A nanobody against bacterial serine acetyltransferase

The target was a bacterial serine acetyltransferase, an enzyme of cysteine biosynthesis, and the sequence used may represent one domain of it. The site was a surface of short strands and their connecting loops, where hydrophobic side chains lay among charged and polar ones. The binder was a 115-residue nanobody, numbered here sequentially along its chain. All structures and binding effects described here were computed, not measured.

Target sequence: MLKLLGVEIPRPVKIGEDFELAHGGFGVVIHPSTTIGNRVKVYPGVTLGRADIFRPVKQSQFEGIVVEDDAILCPGAKILCKEGVLRVGSGSVIGANAVLLESTGVNEIWAGVPARCVGMRDGDI

Starting nanobody: QLQLVESGGGLVQAGGSMRLSCAASRNIVAMPTGWHRQAPGKQRELVAKIDFKKITYADSVKGRFTISRDNTKNTVYLQMNSLKVEDTAVYYCAAKVGGTTLAYWGQGTQVTVSS

A model of the two together, with the target as the first chain:
Amino acid sequence: MLKLLGVEIPRPVKIGEDFELAHGGFGVVIHPSTTIGNRVKVYPGVTLGRADIFRPVKQSQFEGIVVEDDAILCPGAKILCKEGVLRVGSGSVIGANAVLLESTGVNEIWAGVPARCVGMRDGDI
Amino acid sequence: QLQLVESGGGLVQAGGSMRLSCAASRNIVAMPTGWHRQAPGKQRELVAKIDFKKITYADSVKGRFTISRDNTKNTVYLQMNSLKVEDTAVYYCAAKVGGTTLAYWGQGTQVTVSS
């Protein structure tokens, strides 16, 4: 059973099946323009938000964030979308405290600040 | 594995309406989904697509077709109004694994528009 401990998930957020908010999701921040797929795991301290918070909203080209099926957002990862839609690709892992500023492919492992692809989860070409 | 099953096709007179349904075997909320069609002797073409909040239509169907999705039923719909003979085709539902060229396809449903 998933629990939302002290975390308010905005009503517009759409969530697929079997979403897991690990360890109660302490410190998780989710922008209302987010869609989360099936079997996604989100660890404490993860942020899904705008990269351009210094801009007035009416000047922002941010549209949303999509976390696709089976993705894992490790503790403290920051998923920050500058413009358009940022996709965390199916099965991808965003490493602890990584700062992701662009979309990933499928089954990729991303780490660092700024995050870069450092490997593959299931060996896709 | 994701399975997609189309239904609702058939014979309809020009000017008429028809609604196609595509039932997914599991939740598809995070997947780009849509409809393609293939007329005899022609290449498969995009008809309508939902990707996150963006809906895209082929120019030939704008204003006549409406795509929608019911996430509680894992179903994608194509409402086709003001049908023309040139809309005759096999219509395919597709759901895409984002960031890739990989897609799941249904078996297709025949739509025939008679004059």

At the start, all three binding loops (CDRs) reached the target. In CDR1, Arg26 lay near the like-charged target Arg39, Asn27 met target Gly16, Glu17 and Asn38, Val29 rested on target Lys14 and Thr35, and Ala30 made a backbone hydrogen bond to target Arg87. In CDR2, Asp51 formed a salt bridge with that arginine, while Phe52 covered target Thr35, Gly64, Val66 and Val85. In CDR3, Gly98 made a backbone hydrogen bond to target Glu68, and Thr100 leaned on target Val106.

The first mutant combined Asn27 to Ser with Gly99 to Ser, and the predicted outcome for target engagement was an improvement. In CDR1, Ser27 kept the asparagine's contacts and added a backbone hydrogen bond to target Glu17. In CDR3, Ser99 brushed target Glu68 and Thr104, where glycine had had no steady partner. Either mutation could have supplied the gain, and both were carried into the running best.

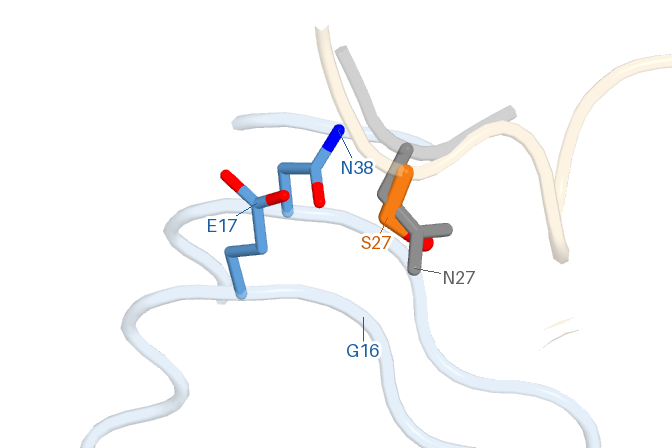
Asn27 to Ser beside target Gly16, Glu17 and Asn38, with the old side chain gray, the new one orange and target residues blue. The close-ups each come from a single predicted structure, whose polar contacts are dashed; some don't hold up in repeat predictions, and the text doesn't count them.

With Phe52 to Met in CDR2, modelled engagement of the target waned sharply. The phenylalanine had lain against target Gly64, Val66 and Val85, whereas the mutant could not be placed reliably. A flat, rigid ring probably covered this hydrophobic patch better than a flexible chain could. Phe52 stayed.

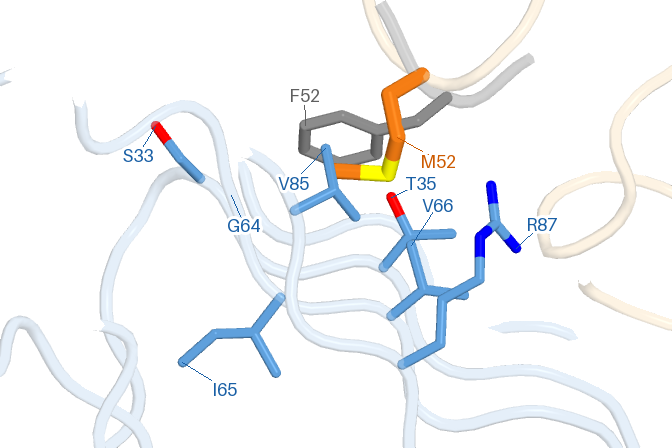
Phe52 to Met among target Thr35, Gly64, Val66 and Val85.

Under Ser27 to Tyr, predicted binding was far worse. Serine had nestled against target Gly16 and Glu17, with backbone hydrogen bonds to Glu17 and Asn38; with tyrosine, no dependable binding arrangement emerged. Such a close approach may have left no room for a ring, and serine was kept.

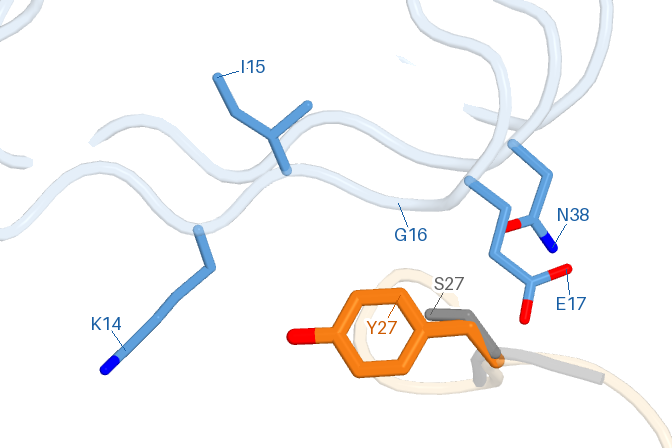
Ser27 to Tyr near target Lys14, Gly16, Glu17 and Asn38.

Phe52 to His, paired with Thr101 to Ser, seemed to hurt computed binding badly and was set aside. The complex became uncertain. Because Thr101 in CDR3 had made no lasting contact, the likelier cause was a polar ring facing the target's valines, although the pair did not isolate it.

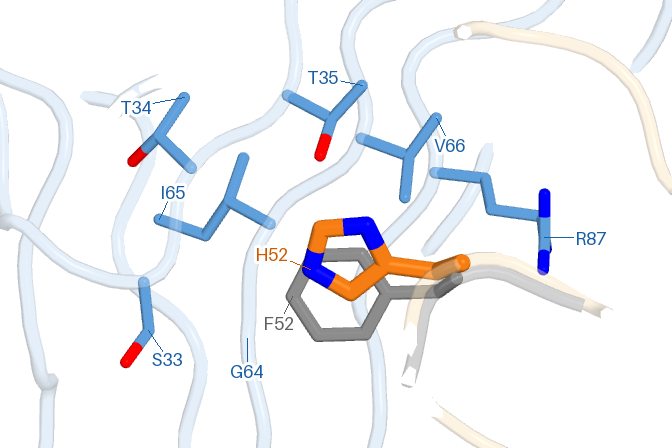
Phe52 to His, laid onto the earlier pose, near target Thr35, Gly64 and Val66.

Within CDR3, Val97 to Gln greatly increased predicted affinity. Valine had had no steady contact, but glutamine reached target Glu68, Asp69 and Ser90 and hydrogen-bonded to Asp69. Its length and neutral amide appeared to suit this acidic loop. Elsewhere, binder Ser99 gained backbone and side-chain hydrogen bonds to target Glu68, binder Phe52 added contact with target Glu63, and binder Thr100 lost its packing against target Val106. This mutant became the running best.

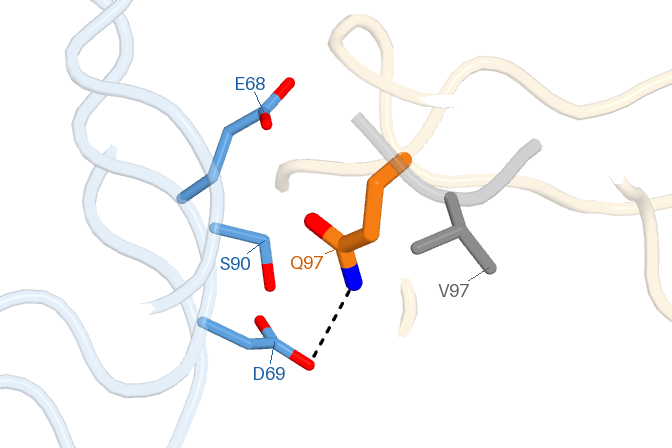
Val97 to Gln beside target Glu68, Asp69 and Ser90.

Grafting Ser27 to Glu onto the running best greatly loosened its modelled grip. Serine's close fit against target Gly16 and Glu17 gave way to an unresolved complex. Added length and a negative charge beside target Glu17 were both plausible causes, and the mutation was dropped.

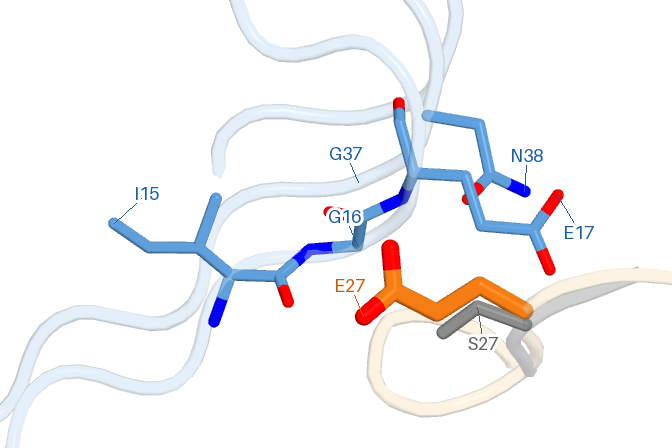
Ser27 to Glu, laid onto the earlier pose, near target Gly16, Glu17 and Asn38.

For Ser27 to Tyr together with Ser99 to Tyr, the predicted outcome was a large loss. Binder Ser27 had hydrogen-bonded to target Glu17 and Asn38, and binder Ser99 to target Glu68 and the backbone of Ser90. The mutant had no trustworthy placement, and both serines stayed. Since Tyr27 had already been damaging alone, this said little about Tyr99.

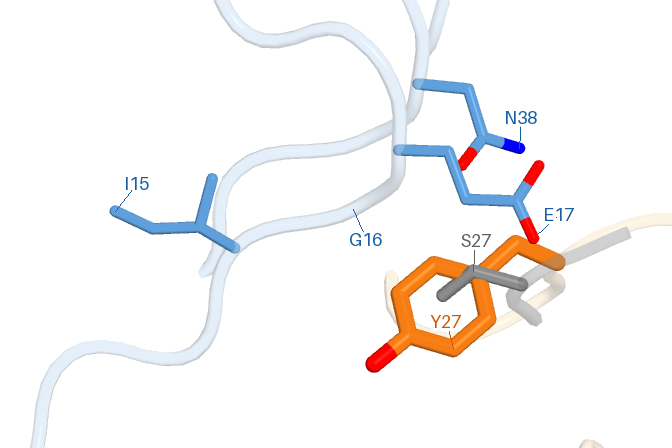
Ser27 to Tyr beside target Ile15, Gly16, Glu17 and Asn38.

With Pro32 to Val in CDR1, computed engagement intensified, and the mutation joined the running best. Proline had only grazed target Arg87, and valine made no steady contact, so the contacts did not explain the gain. An effect on the nanobody's own backbone was one possibility.

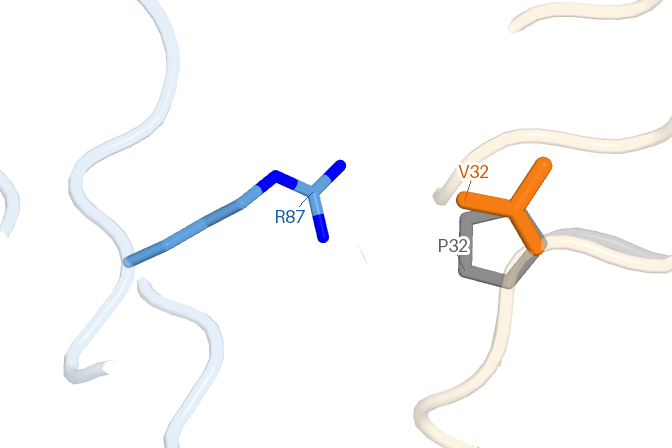
Pro32 to Val with target Arg87.

Under Asp51 to Trp and Gln97 to His, predicted binding was far worse, and neither was kept. Tryptophan could not replace the salt bridge to target Arg87, and histidine may not have reproduced glutamine's hydrogen bonds to the side chain and backbone of target Asp69. No reliable complex emerged, and the two effects could not be separated.

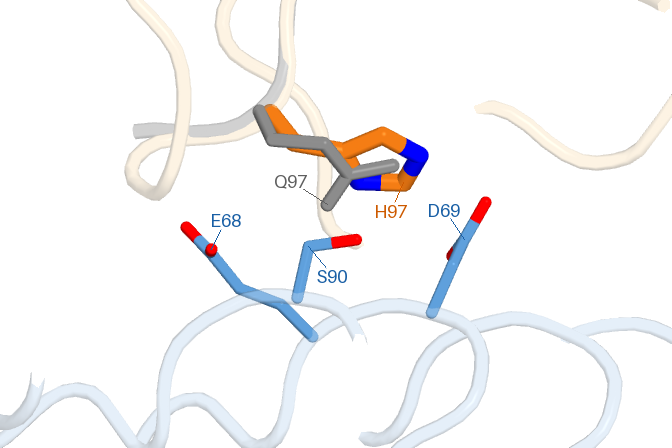
Gln97 to His, laid onto the earlier pose, near target Glu68, Asp69 and Ser90.

Thr100 to Val in CDR3 seemed to hurt modelled binding. In the running best, threonine was again resting against target Val106, whereas valine only skimmed that residue and target Ser90. The two side chains are similar in size, so threonine's hydroxyl may have helped position the loop. Thr100 was retained.

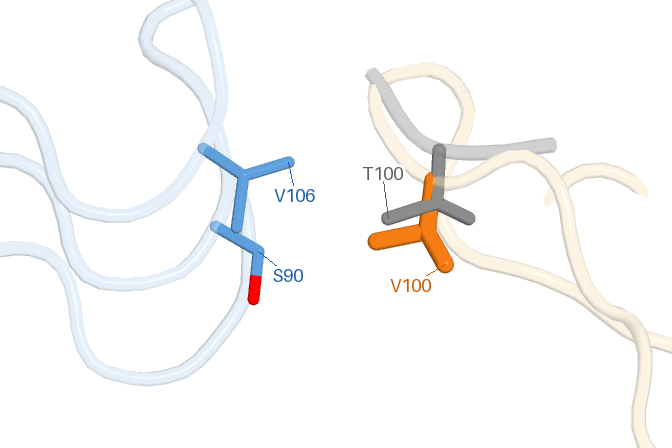
Thr100 to Val near target Ser90 and Val106.

Within the same loop, Ser99 to Glu sharply decreased predicted affinity and was discarded. Serine had fitted against target Gly89 while hydrogen-bonding to target Glu68 and the backbone of Ser90. Glutamate held none of these contacts, probably because it was too long and shared the charge of Glu68. Renewed contact between binder Phe52 and target Thr35 did not compensate.

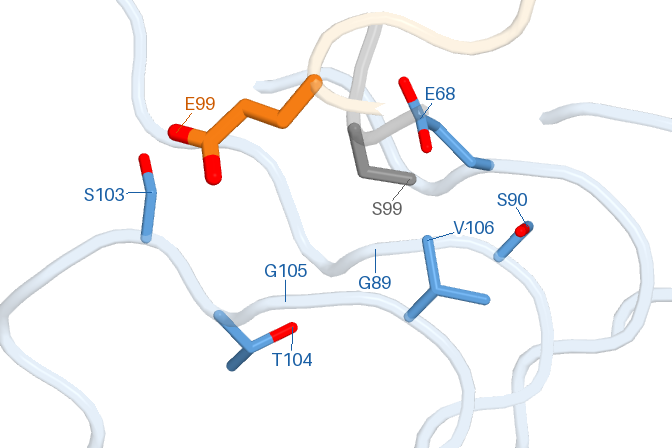
Ser99 to Glu among target Glu68, Gly89, Ser90 and Thr104.

Introducing Ala30 to Tyr in CDR1 greatly loosened the running best's computed grip. By then, alanine was making only glancing contact with target Thr35, Ile36, Gly37, Val66, Val67 and Arg87, and the tyrosine mutant found no convincing position. Light contact with so many neighbours may have signalled a confined space that only a small residue could occupy. Alanine stayed.

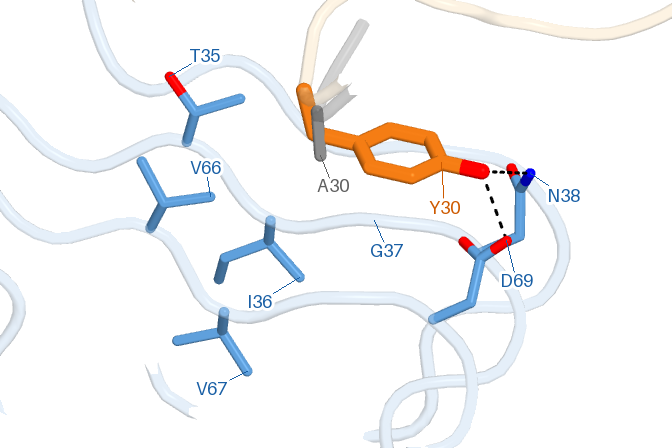
Ala30 to Tyr among target Thr35, Ile36, Gly37, Val66 and Val67.

The predicted outcome of Lys53 to Ser with Ser99 to Leu was a large loss, and neither was carried forward. Lys53 in CDR2 had merely brushed target Ser33, whereas binder Ser99 had hydrogen-bonded to target Glu68 and Ser90. The mutant's placement was uncertain. Exchanging a small hydroxyl group for hydrophobic bulk seemed the likelier cause, though losing the lysine could have contributed.

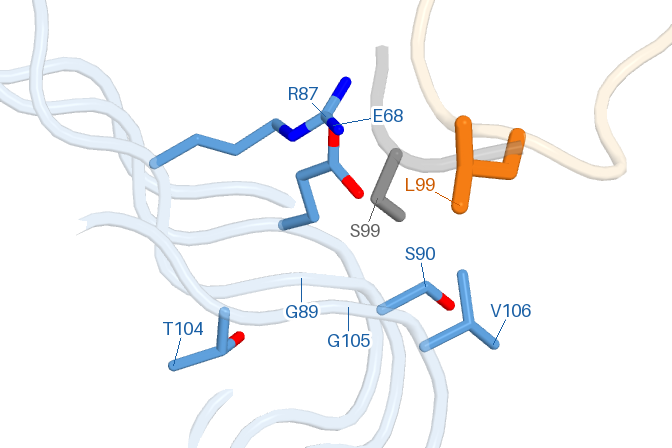
Ser99 to Leu near target Glu68, Gly89, Ser90 and Val106.

With Ala30 to Tyr and Gly98 to Ser, modelled engagement waned steeply, and the running best stood. The light contacts of Ala30 and the backbone hydrogen bond from Gly98 to target Glu68 gave way to a poorly defined complex. Tyr30 alone had been enough for a large loss, so the effect of Ser98 remained unknown.

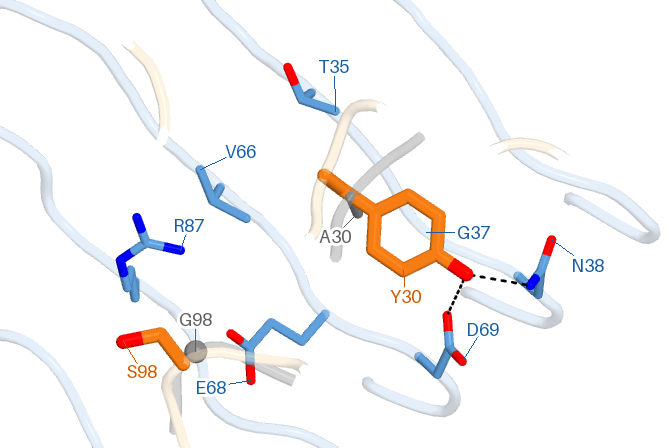
Ala30 to Tyr and Gly98 to Ser with target Thr35, Val66, Glu68 and Arg87.

Under Asp51 to Ala and Gln97 to Arg, computed binding was far worse, and both were dropped. Alanine removed the charge that had paired with target Arg87, while arginine replaced the amide bonded to target Asp69. Although a positive charge might look attractive beside an acidic loop, this mutant had no dependable placement. Either mutation could have been responsible.

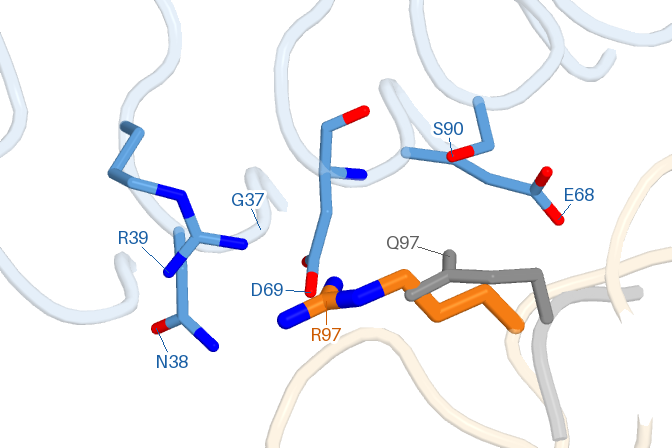
Gln97 to Arg, laid onto the earlier pose, near target Arg39, Glu68, Asp69 and Ser90.

Ser27 to Thr with Phe52 to Met seemed to hurt predicted binding severely, and neither was adopted. Thr27 still lay against target Gly16 and Glu17 and kept the backbone hydrogen bond to Glu17, but lost the one to target Asn38. Met52 covered target Gly64, Val66 and Val85 but missed Glu63. Methionine had already been costly alone, leaving threonine's share unclear.

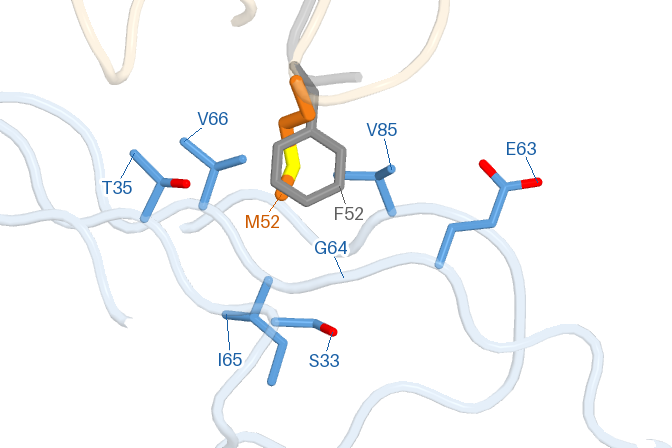
Phe52 to Met among target Glu63, Gly64, Val66 and Val85.

Within CDR1, Arg26 to Tyr left predicted affinity about the same. Arginine had come to rest against target Glu17, while tyrosine only grazed target Glu17, Asn38 and Asp69, and binder Ser27 lost its packing against target Gly16. These particular contacts apparently counted for little, and the running best kept Arg26.

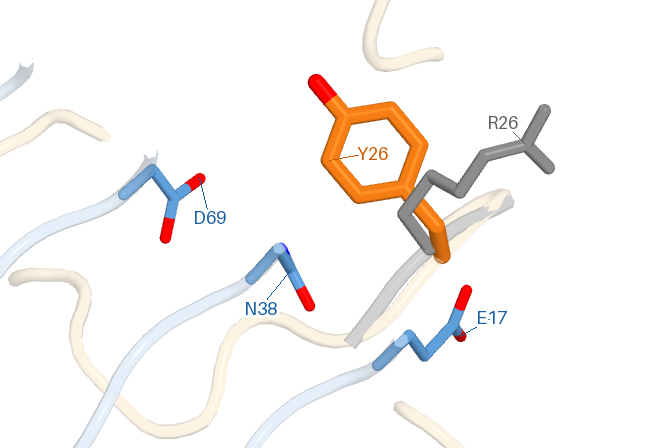
Arg26 to Tyr near target Glu17, Asn38 and Asp69.

The best design overall carried Asn27 to Ser, Pro32 to Val, Val97 to Gln and Gly99 to Ser. It was predicted to bind far better than the start, and its interface was modelled with confidence.

Final nanobody: QLQLVESGGGLVQAGGSMRLSCAASRSIVAMVTGWHRQAPGKQRELVAKIDFKKITYADSVKGRFTISRDNTKNTVYLQMNSLKVEDTAVYYCAAKQGSTTLAYWGQGTQVTVSS

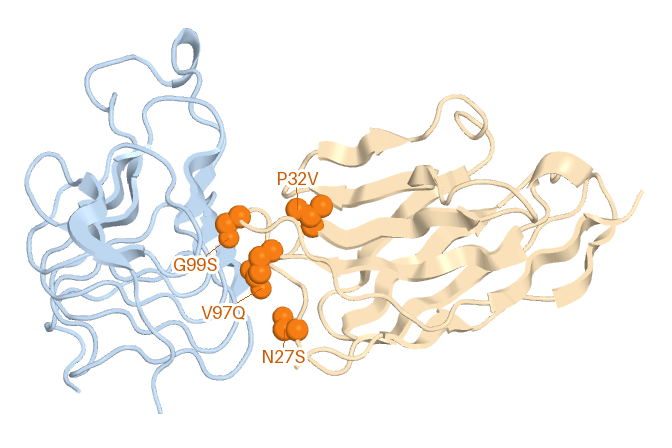
The whole final complex, with the target pale blue, the binder pale orange and side chains that differ from the start as orange spheres.

Taken together, the predictions favored a binder that met the target's acidic Glu68 and Asp69 with neutral hydrogen-bonding groups from CDR3. Gln97 gave the clearest single gain, and was accompanied by the backbone of Gly98 and the small hydroxyl side chain of Ser99, with threonine preferred to valine at binder position 100. In CDR2, they favored the aromatic Phe52 over target Gly64, Val66 and Val85, and the acidic Asp51 opposite target Arg87, although that aspartate was never changed alone. In CDR1, they favored small residues, Ser27 and Ala30, where the loop ran close to the target. Binder Val29 supplied packing but went untested, Val32 helped without a steady contact, and position 26 tolerated tyrosine.

The predictions argued against bulky rings at binder positions 27 and 30, against glutamate at 27 or 99 beside the target's own glutamates, and against a flexible or, less certainly, polar replacement for Phe52. They also disfavored the mutants that gave up Asp51 and Gln97 together.